# Side-chain replacements in a nanobody against antitoxin igA-2

The target was antitoxin igA-2, a protein from the Terrabacteria group.

Target sequence: MSTGVYKSILQGLNEAISTEKGHLRAKRCRMTVQPPEEFDAEEIRTIRLSANMTQKVFASFLGVSPKTVESWEAGRYKPDGPARRVMGLLRQDHMLAQKYGLISQ

The site centred on a helical stretch from Glu42 to Ser50 and the loop after it, Asn52 to Thr54. Phe39 and the helix residues Glu70, Glu73, Arg91 and Gln92 completed the surface. The binder was a nanobody (VHH) of 120 residues.

Starting design: QVQLVESGGGLVQAGGSLRLSCAASGFIFDNAVMAWYRQAPGKQRELVAAISSQGNADYADFVKGRFTISRGNAKNTVYLQMNSLSVEDTAVYYCATFFFDRPLSFRSYWGQGTQVTVSS

Predicted complex (target, then binder):
Amino acid sequence: MSTGVYKSILQGLNEAISTEKGHLRAKRCRMTVQPPEEFDAEEIRTIRLSANMTQKVFASFLGVSPKTVESWEAGRYKPDGPARRVMGLLRQDHMLAQKYGLISQ
Amino acid sequence: QVQLVESGGGLVQAGGSLRLSCAASGFIFDNAVMAWYRQAPGKQRELVAAISSQGNADYADFVKGRFTISRGNAKNTVYLQMNSLSVEDTAVYYCATFFFDRPLSFRSYWGQGTQVTVSS
């Protein structure tokens, strides 16, 4: 249910970038959005550690509880779509949180 | 080419300690996530500990404060200090590293392992 709100936000960011390029998109433009990636427990841990985050910091960055991250990394539960989208961005840019001022130090 | 070579395994009495080392080459060690895994006979390989390039460490629940993962970047080596060993820690211990290569390619690299045997 609430997963759709996060997906809409991510799609809005992509649209904002494209809208700046002009009116061509308003005519026959069509945007294709890759689905959020799937990650298993080992991949999630690698993403987090590659960004040099503890589980508590990672949870705070994603807006979930530390217990939620623990459950993902134990393989007990799968992350929802918005969390997977943010993980996909973070694995491509380990400095993402710093770049947008979400983490200092 | 990625190479991971473990050392430091052997026989140890219950309650004893061992320090495992893993010498790494073929990649930029200073940026890599490093991990120790273990596999006991008839069981699946399981995470023991992992460490980020900046020293953030995770441990499996069964470690319970007995093991410490650390890294020596000057020597391209990751360590596992194992204290208070019990018979249940008997396993082959593997050094591992992981990369995301291109957007969707997860790659894992493994050493050949070092045997740890804990006698009661």

Both chains are numbered sequentially, without an antibody scheme. All structures and binding effects described here were computed, and none was measured.

In the starting model, the binder's CDR2 loop hydrogen-bonded to target Asn52 and formed a salt bridge with target Arg48. Its CDR3 laid Phe98, Phe100 and Phe106 against the helical stretch, which Val33 of CDR1 and framework residues Tyr37 and Leu47 also met. Each variant was built from and compared with the incumbent, the best design up to that point.

## S105T

S105T left the modelled interaction essentially unchanged and was not kept. Neither serine nor threonine at this CDR3 position held a steady contact with the target, so the added methyl group apparently had nothing to engage.

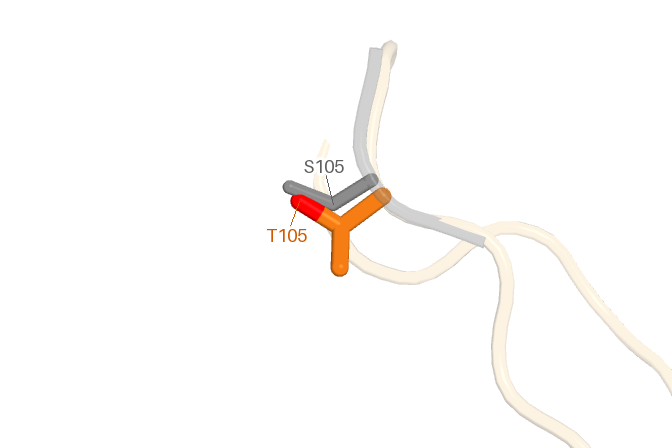
S105T is shown with the old side chain gray and the new one orange; target residues, blue in close-ups, are too distant to appear here. Each close-up shows one of several predicted models, with close polar atoms joined by dashes; the text counts only contacts that most of the models share.

## I51V

By the score, I51V was level with the incumbent, which stayed in place. The replacement shortened a CDR2 side chain by one carbon, and neither form made lasting contact with the target.

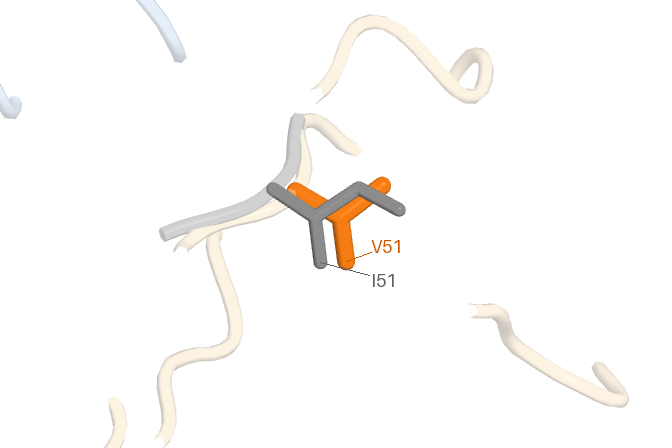
I51V is shown with no target residue near enough to draw.

## S52I

S52I weakened the modelled interaction and was discarded. Binder Ser52, in CDR2, had rested against target Leu49 and Asn52 and hydrogen-bonded to the latter. Isoleucine removes the hydroxyl and adds branched bulk, either of which could disturb this close fit, although the variant could not be placed reliably on the target.

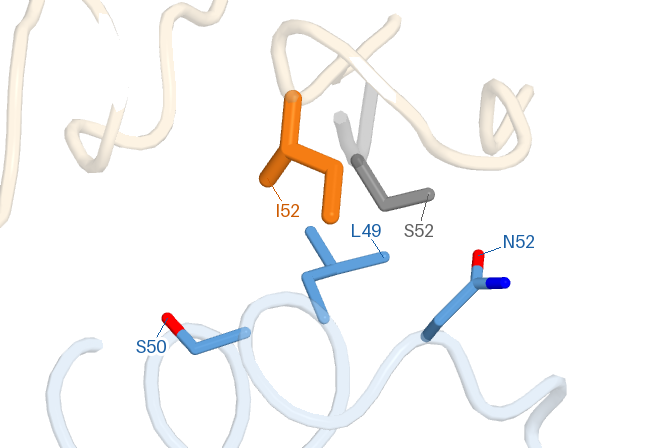
S52I is shown beside target Leu49, Ser50 and Asn52.

## S52M

S52M was far inferior to the incumbent by the score, and its binding geometry was uncertain. Methionine is unbranched and flexible, so branching alone was unlikely to explain the isoleucine result. Both residues exceed serine in size and lack its hydroxyl for bonding to target Asn52.

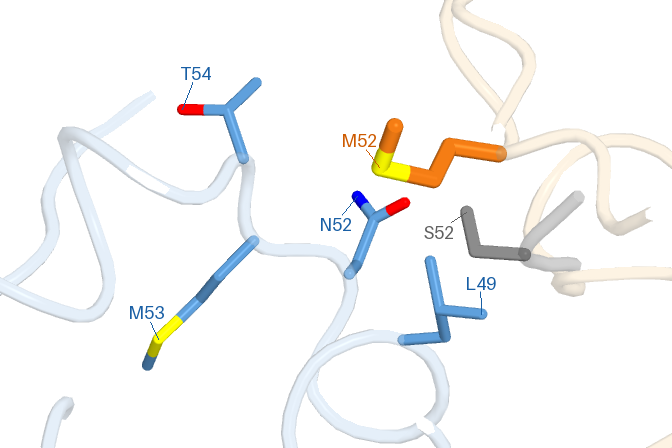
S52M is shown with target Leu49, Asn52, Met53 and Thr54.

## R102Y

R102Y made no appreciable difference to the score and was not adopted. Exchanging a positive charge for an aromatic ring is a substantial chemical change, but this CDR3 position had no consistent partner on the target before or after.

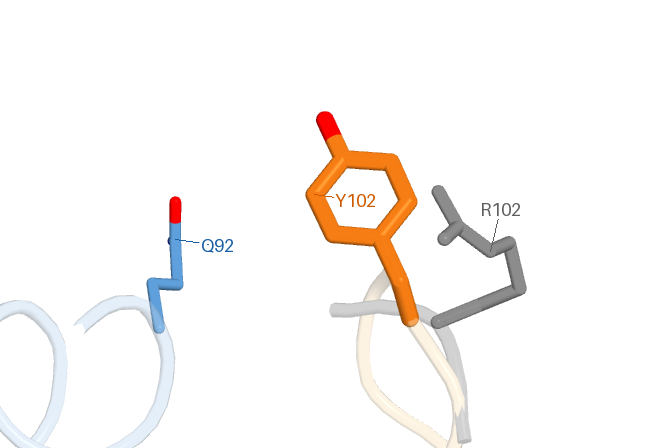
R102Y is shown near target Gln92.

## F100L/F106E

With F100L/F106E the modelled interaction became weaker, and the incumbent stood. In CDR3, Phe100 had lain against target Phe39, Glu43, Ile47 and Arg91, and Phe106 against target Glu42, Glu43 and Thr46. No dependable arrangement emerged for the variant. Leucine offers less packing surface, and glutamate may have been repelled by the acidic target residues, but these effects could not be separated.

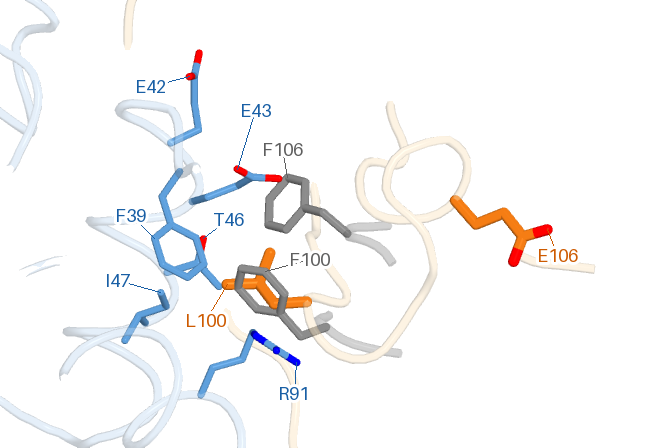
F100L/F106E is shown among target Phe39, Glu42, Glu43, Thr46, Ile47 and Arg91.

## A50G/F100Y

A50G/F100Y made the modelled interaction much weaker and was dropped. Binder Ala50, in CDR2, had only grazed target Arg45 and Leu49, though glycine could also loosen the local backbone. Tyrosine preserved the ring at binder position 100 but added a hydroxyl that might be hard to accommodate near target Phe39 and Ile47. With the complex poorly defined, either replacement could have been responsible.

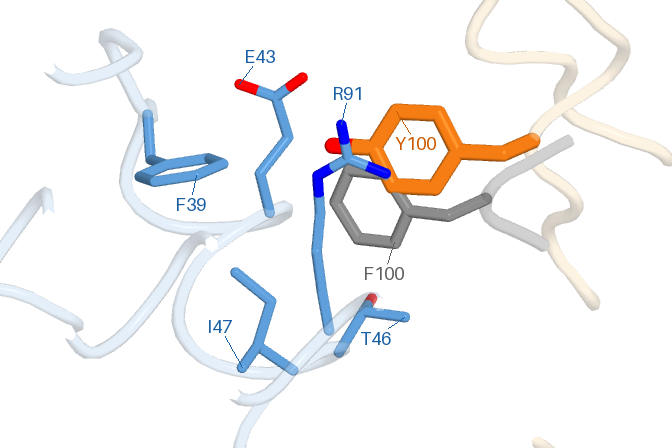
F100Y, with the variant laid onto the earlier design's pose, is shown with target Phe39, Glu43, Thr46, Ile47 and Arg91.

## Q54G/F106L

Q54G/F106L scored as inferior and was not retained. Binder Gln54, in CDR2, had packed against target Asn52 and made a backbone hydrogen bond to it. Glycine could in principle keep that bond but has no side chain to pack, while leucine at binder position 106 would cover less of the target helix. Both explanations remained tentative because the variant's placement was unresolved.

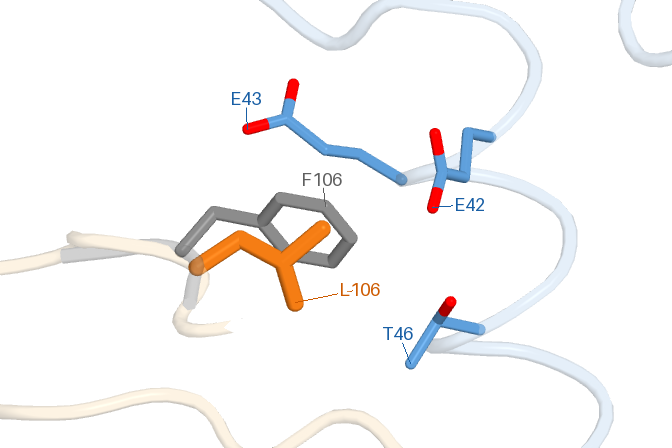
F106L is shown against target Glu42, Glu43 and Thr46.

## F100V/F106R

The modelled interaction weakened with F100V/F106R, leaving the incumbent unchanged. Arginine at binder position 106 might seem complementary to target Glu42 and Glu43, but there was no trustworthy model in which to confirm a salt bridge. Any attraction apparently failed to offset the combined loss of the aromatic rings.

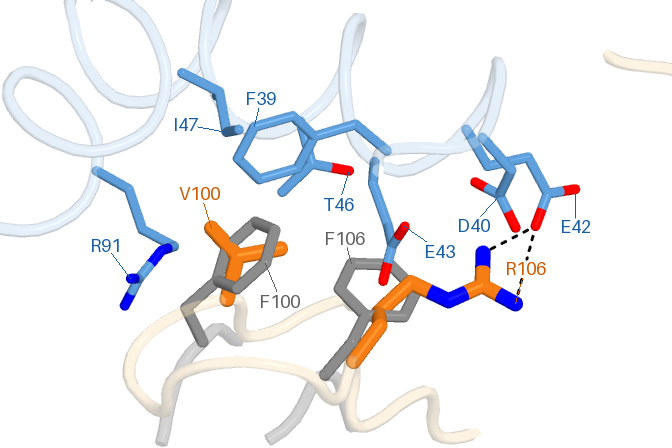
F100V/F106R is shown with target Phe39, Asp40, Glu42, Glu43, Thr46, Ile47 and Arg91.

## S53T/F100H

S53T/F100H was greatly inferior by the score and was set aside. Binder Ser53, in CDR2, had hydrogen-bonded to target Asn52, and threonine retains the hydroxyl but could crowd that contact. Histidine would bring a smaller, more polar ring to the patch around target Phe39 and Ile47. The new contacts could not be established, nor the loss assigned to one replacement.

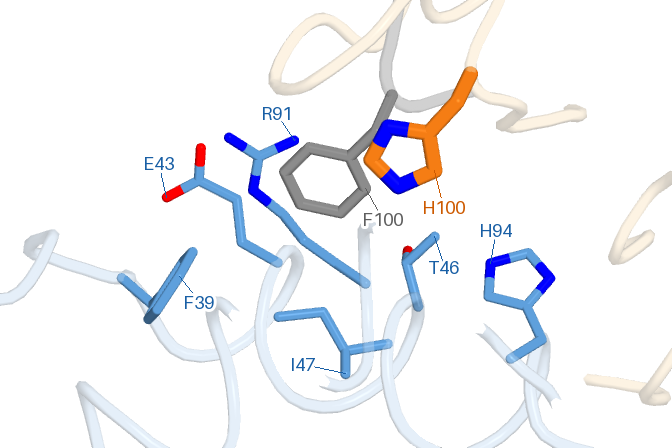
F100H, overlaid on the earlier design's pose, is shown with target Phe39, Glu43, Thr46, Ile47, Arg91 and His94.

## S52L

S52L gave a weaker modelled interaction and was rejected. Like isoleucine and methionine at this binder position, leucine left the docking uncertain. Together these variants suggested that a small hydrogen-bonding residue suited the space beside target Asn52 better than a larger hydrophobic one, despite the nearby target Leu49.

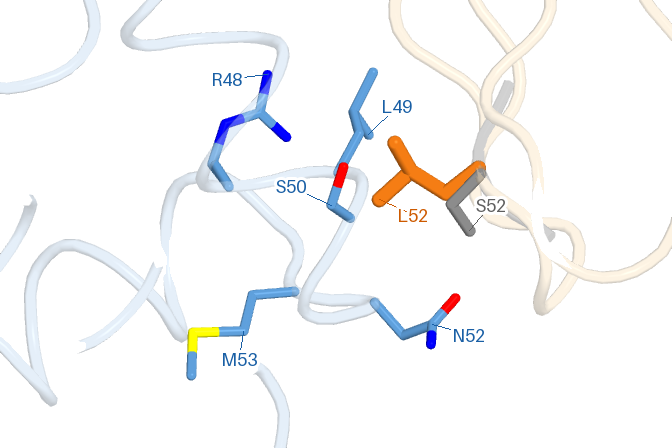
S52L, superimposed on the earlier design's pose, is shown with target Arg48, Leu49, Ser50, Asn52 and Met53.

## V33Y/A50W

V33Y/A50W sharply weakened the modelled interaction and was not carried forward. Binder Val33 had sat against target Leu49 and Ser50, while binder Ala50 lightly brushed target Arg45 and Leu49. Large aromatic residues may have needed more room than the helix allowed, although the variant yielded no reliable complex to show a clash at either position.

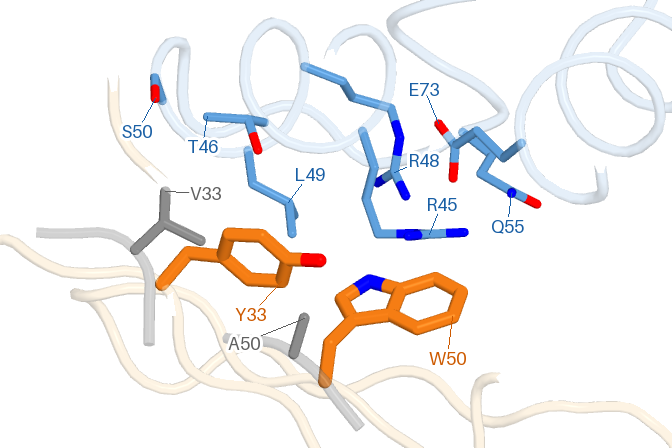
V33Y/A50W is shown with target residues including Arg45, Thr46, Arg48, Leu49 and Ser50.

## F98L

F98L strengthened the modelled interaction, and the variant became the incumbent. In CDR3, Phe98 had contacted target Glu42 and Thr46, whereas Leu98 contacted only Glu42. The reduced contact did not itself explain the gain; one possibility was that the smaller side chain fitted more easily beside the helix.

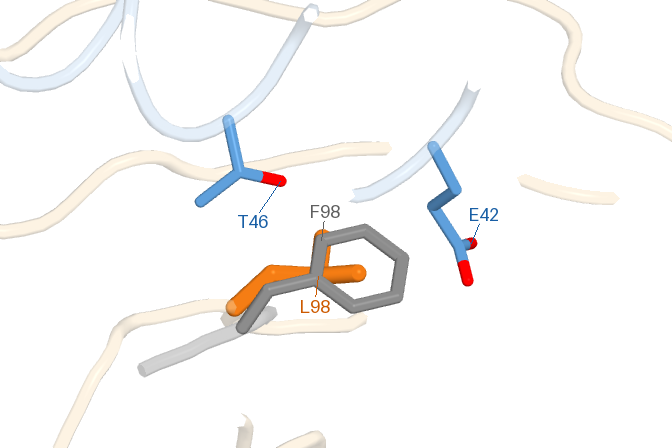
F98L is shown next to target Glu42 and Thr46.

## P103S

P103S was far superior by the score and joined F98L in the incumbent. Binder Pro103 had made a backbone hydrogen bond to target Arg91 in the starting design, but had no persistent contact once Leu98 was present, and neither did Ser103. Direct contacts therefore offered no explanation. Releasing proline's backbone constraint may have let CDR3 adopt a more suitable shape.

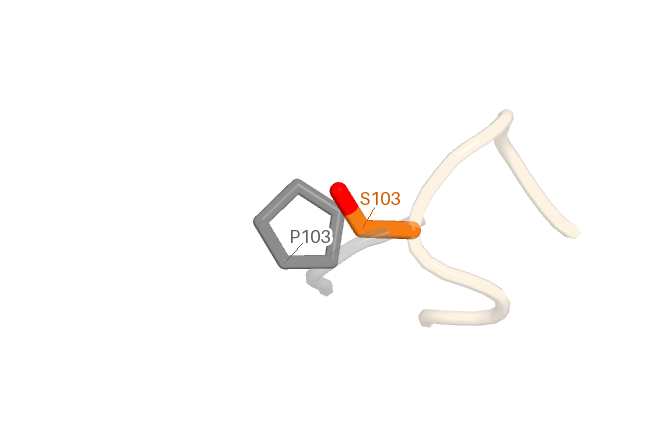
P103S is shown without target residues, none lying close enough to draw.

## L104N/F106S

L104N/F106S left the modelled interaction far weaker than the incumbent's and was discarded. By this stage binder Leu104, which initially met target Glu37, lay against target Arg91 and Gln92, while binder Phe106 still covered target Glu42, Glu43 and Thr46. The variant had no well-defined binding mode. Its small polar residues probably sacrificed packing against the carbon-rich parts of these side chains, in unknown shares.

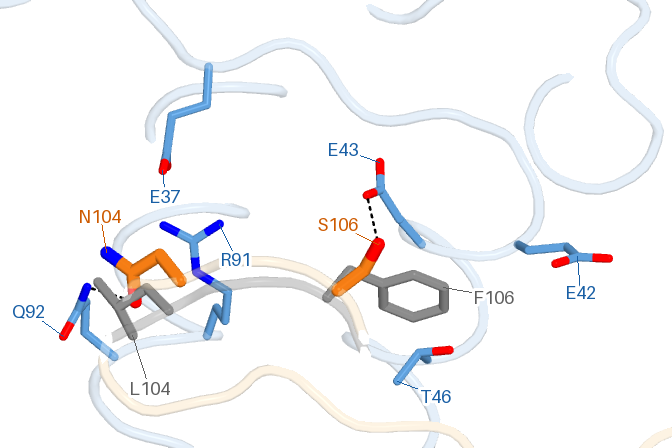
L104N/F106S is shown with target Glu37, Glu42, Glu43, Thr46, Arg91 and Gln92.

## D58N

By the score, D58N was far inferior, so aspartate was retained. Binder Asp58, in CDR2, had formed a salt bridge with target Arg48 while lying near the like-charged target Glu73. Asparagine has a similar size but no charge. Although the variant could not be positioned with confidence, the result suggested that the salt bridge mattered much more than relief of the repulsion.

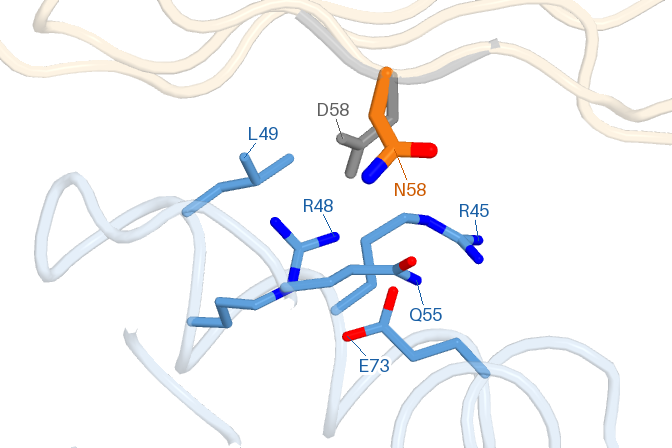
D58N, placed on the earlier design's pose, is shown with target Arg45, Arg48, Leu49, Gln55 and Glu73.

## L98P

L98P scored about the same as the incumbent, which kept its leucine. Packing against target Glu42 gave way to a marginal contact with target Thr46, and binder Phe100 lost its contact with target Phe39. The absence of a clear penalty suggested that extensive packing from binder position 98 was dispensable.

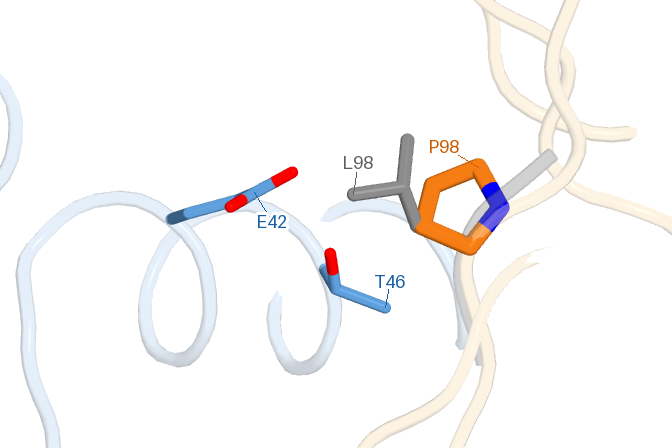
L98P is shown beside target Glu42 and Thr46.

## N56V/S105T

The modelled interaction became stronger with N56V/S105T, and both replacements were kept. In CDR2, Asn56 had hydrogen-bonded to the backbone of target Asn52, whereas Val56 nestled against target Leu49, Asn52, Met53 and Thr54. Binder position 105 again made no stable contact. Because S105T alone had been neutral, valine's packing was the likelier source of the gain, though N56V was not tested separately.

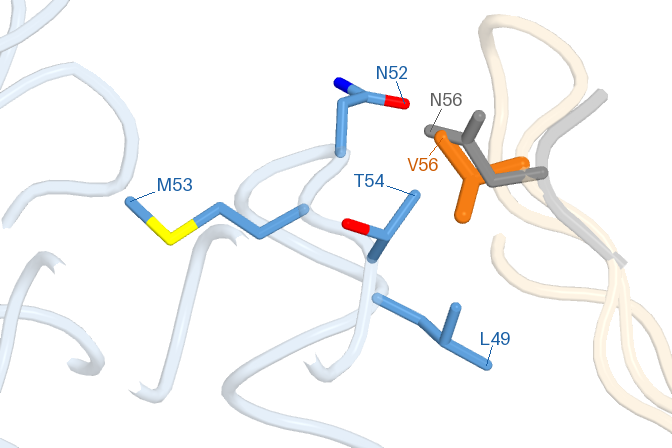
N56V is shown against target Leu49, Asn52, Met53 and Thr54.

## The N56V/F98L/P103S/S105T design

The best design overall carried N56V/F98L/P103S/S105T. It was far superior to the starting design by the score, and its interface was predicted with confidence.

Final sequence: QVQLVESGGGLVQAGGSLRLSCAASGFIFDNAVMAWYRQAPGKQRELVAAISSQGVADYADFVKGRFTISRGNAKNTVYLQMNSLSVEDTAVYYCATLFFDRSLTFRSYWGQGTQVTVSS

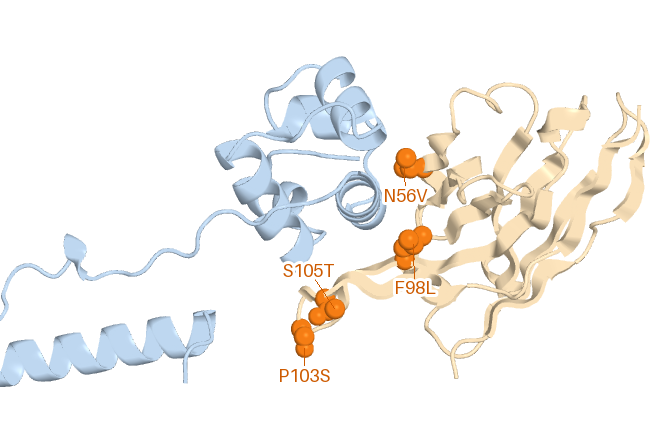
The whole final complex is shown with the target pale blue, the binder pale orange and the side chains that differ from the start as orange spheres.

## What the target wants from a binder

Around target Leu49 and the Asn52 loop, the predictions favored a closely fitted CDR2. Binder Ser52, Ser53 and the backbone of Gln54 supplied hydrogen bonds to target Asn52, and a compact nonpolar valine at position 56 supplied packing. Position 58 was best served by a negative charge facing target Arg48. Larger hydrophobic residues at binder position 52 and neutral asparagine at 58 were disfavored, as was jointly placing bulky aromatics at 33 and 50.

In CDR3, the predictions favored phenylalanine at 100 and 106 along the target helix, with Leu104 against target Arg91 and Gln92. Every variant that altered these residues was inferior, although each carried paired replacements, so the individual requirements remained less certain. Binder position 98 did better with leucine than phenylalanine, and 103 much better with serine than proline, while the replacements tried alone at 51, 102 and 105 mattered little. Overall, the models favored preserving the hydrogen bonds, salt bridge and aromatic packing at 100 and 106, and avoiding extra bulk where small residues already met the target.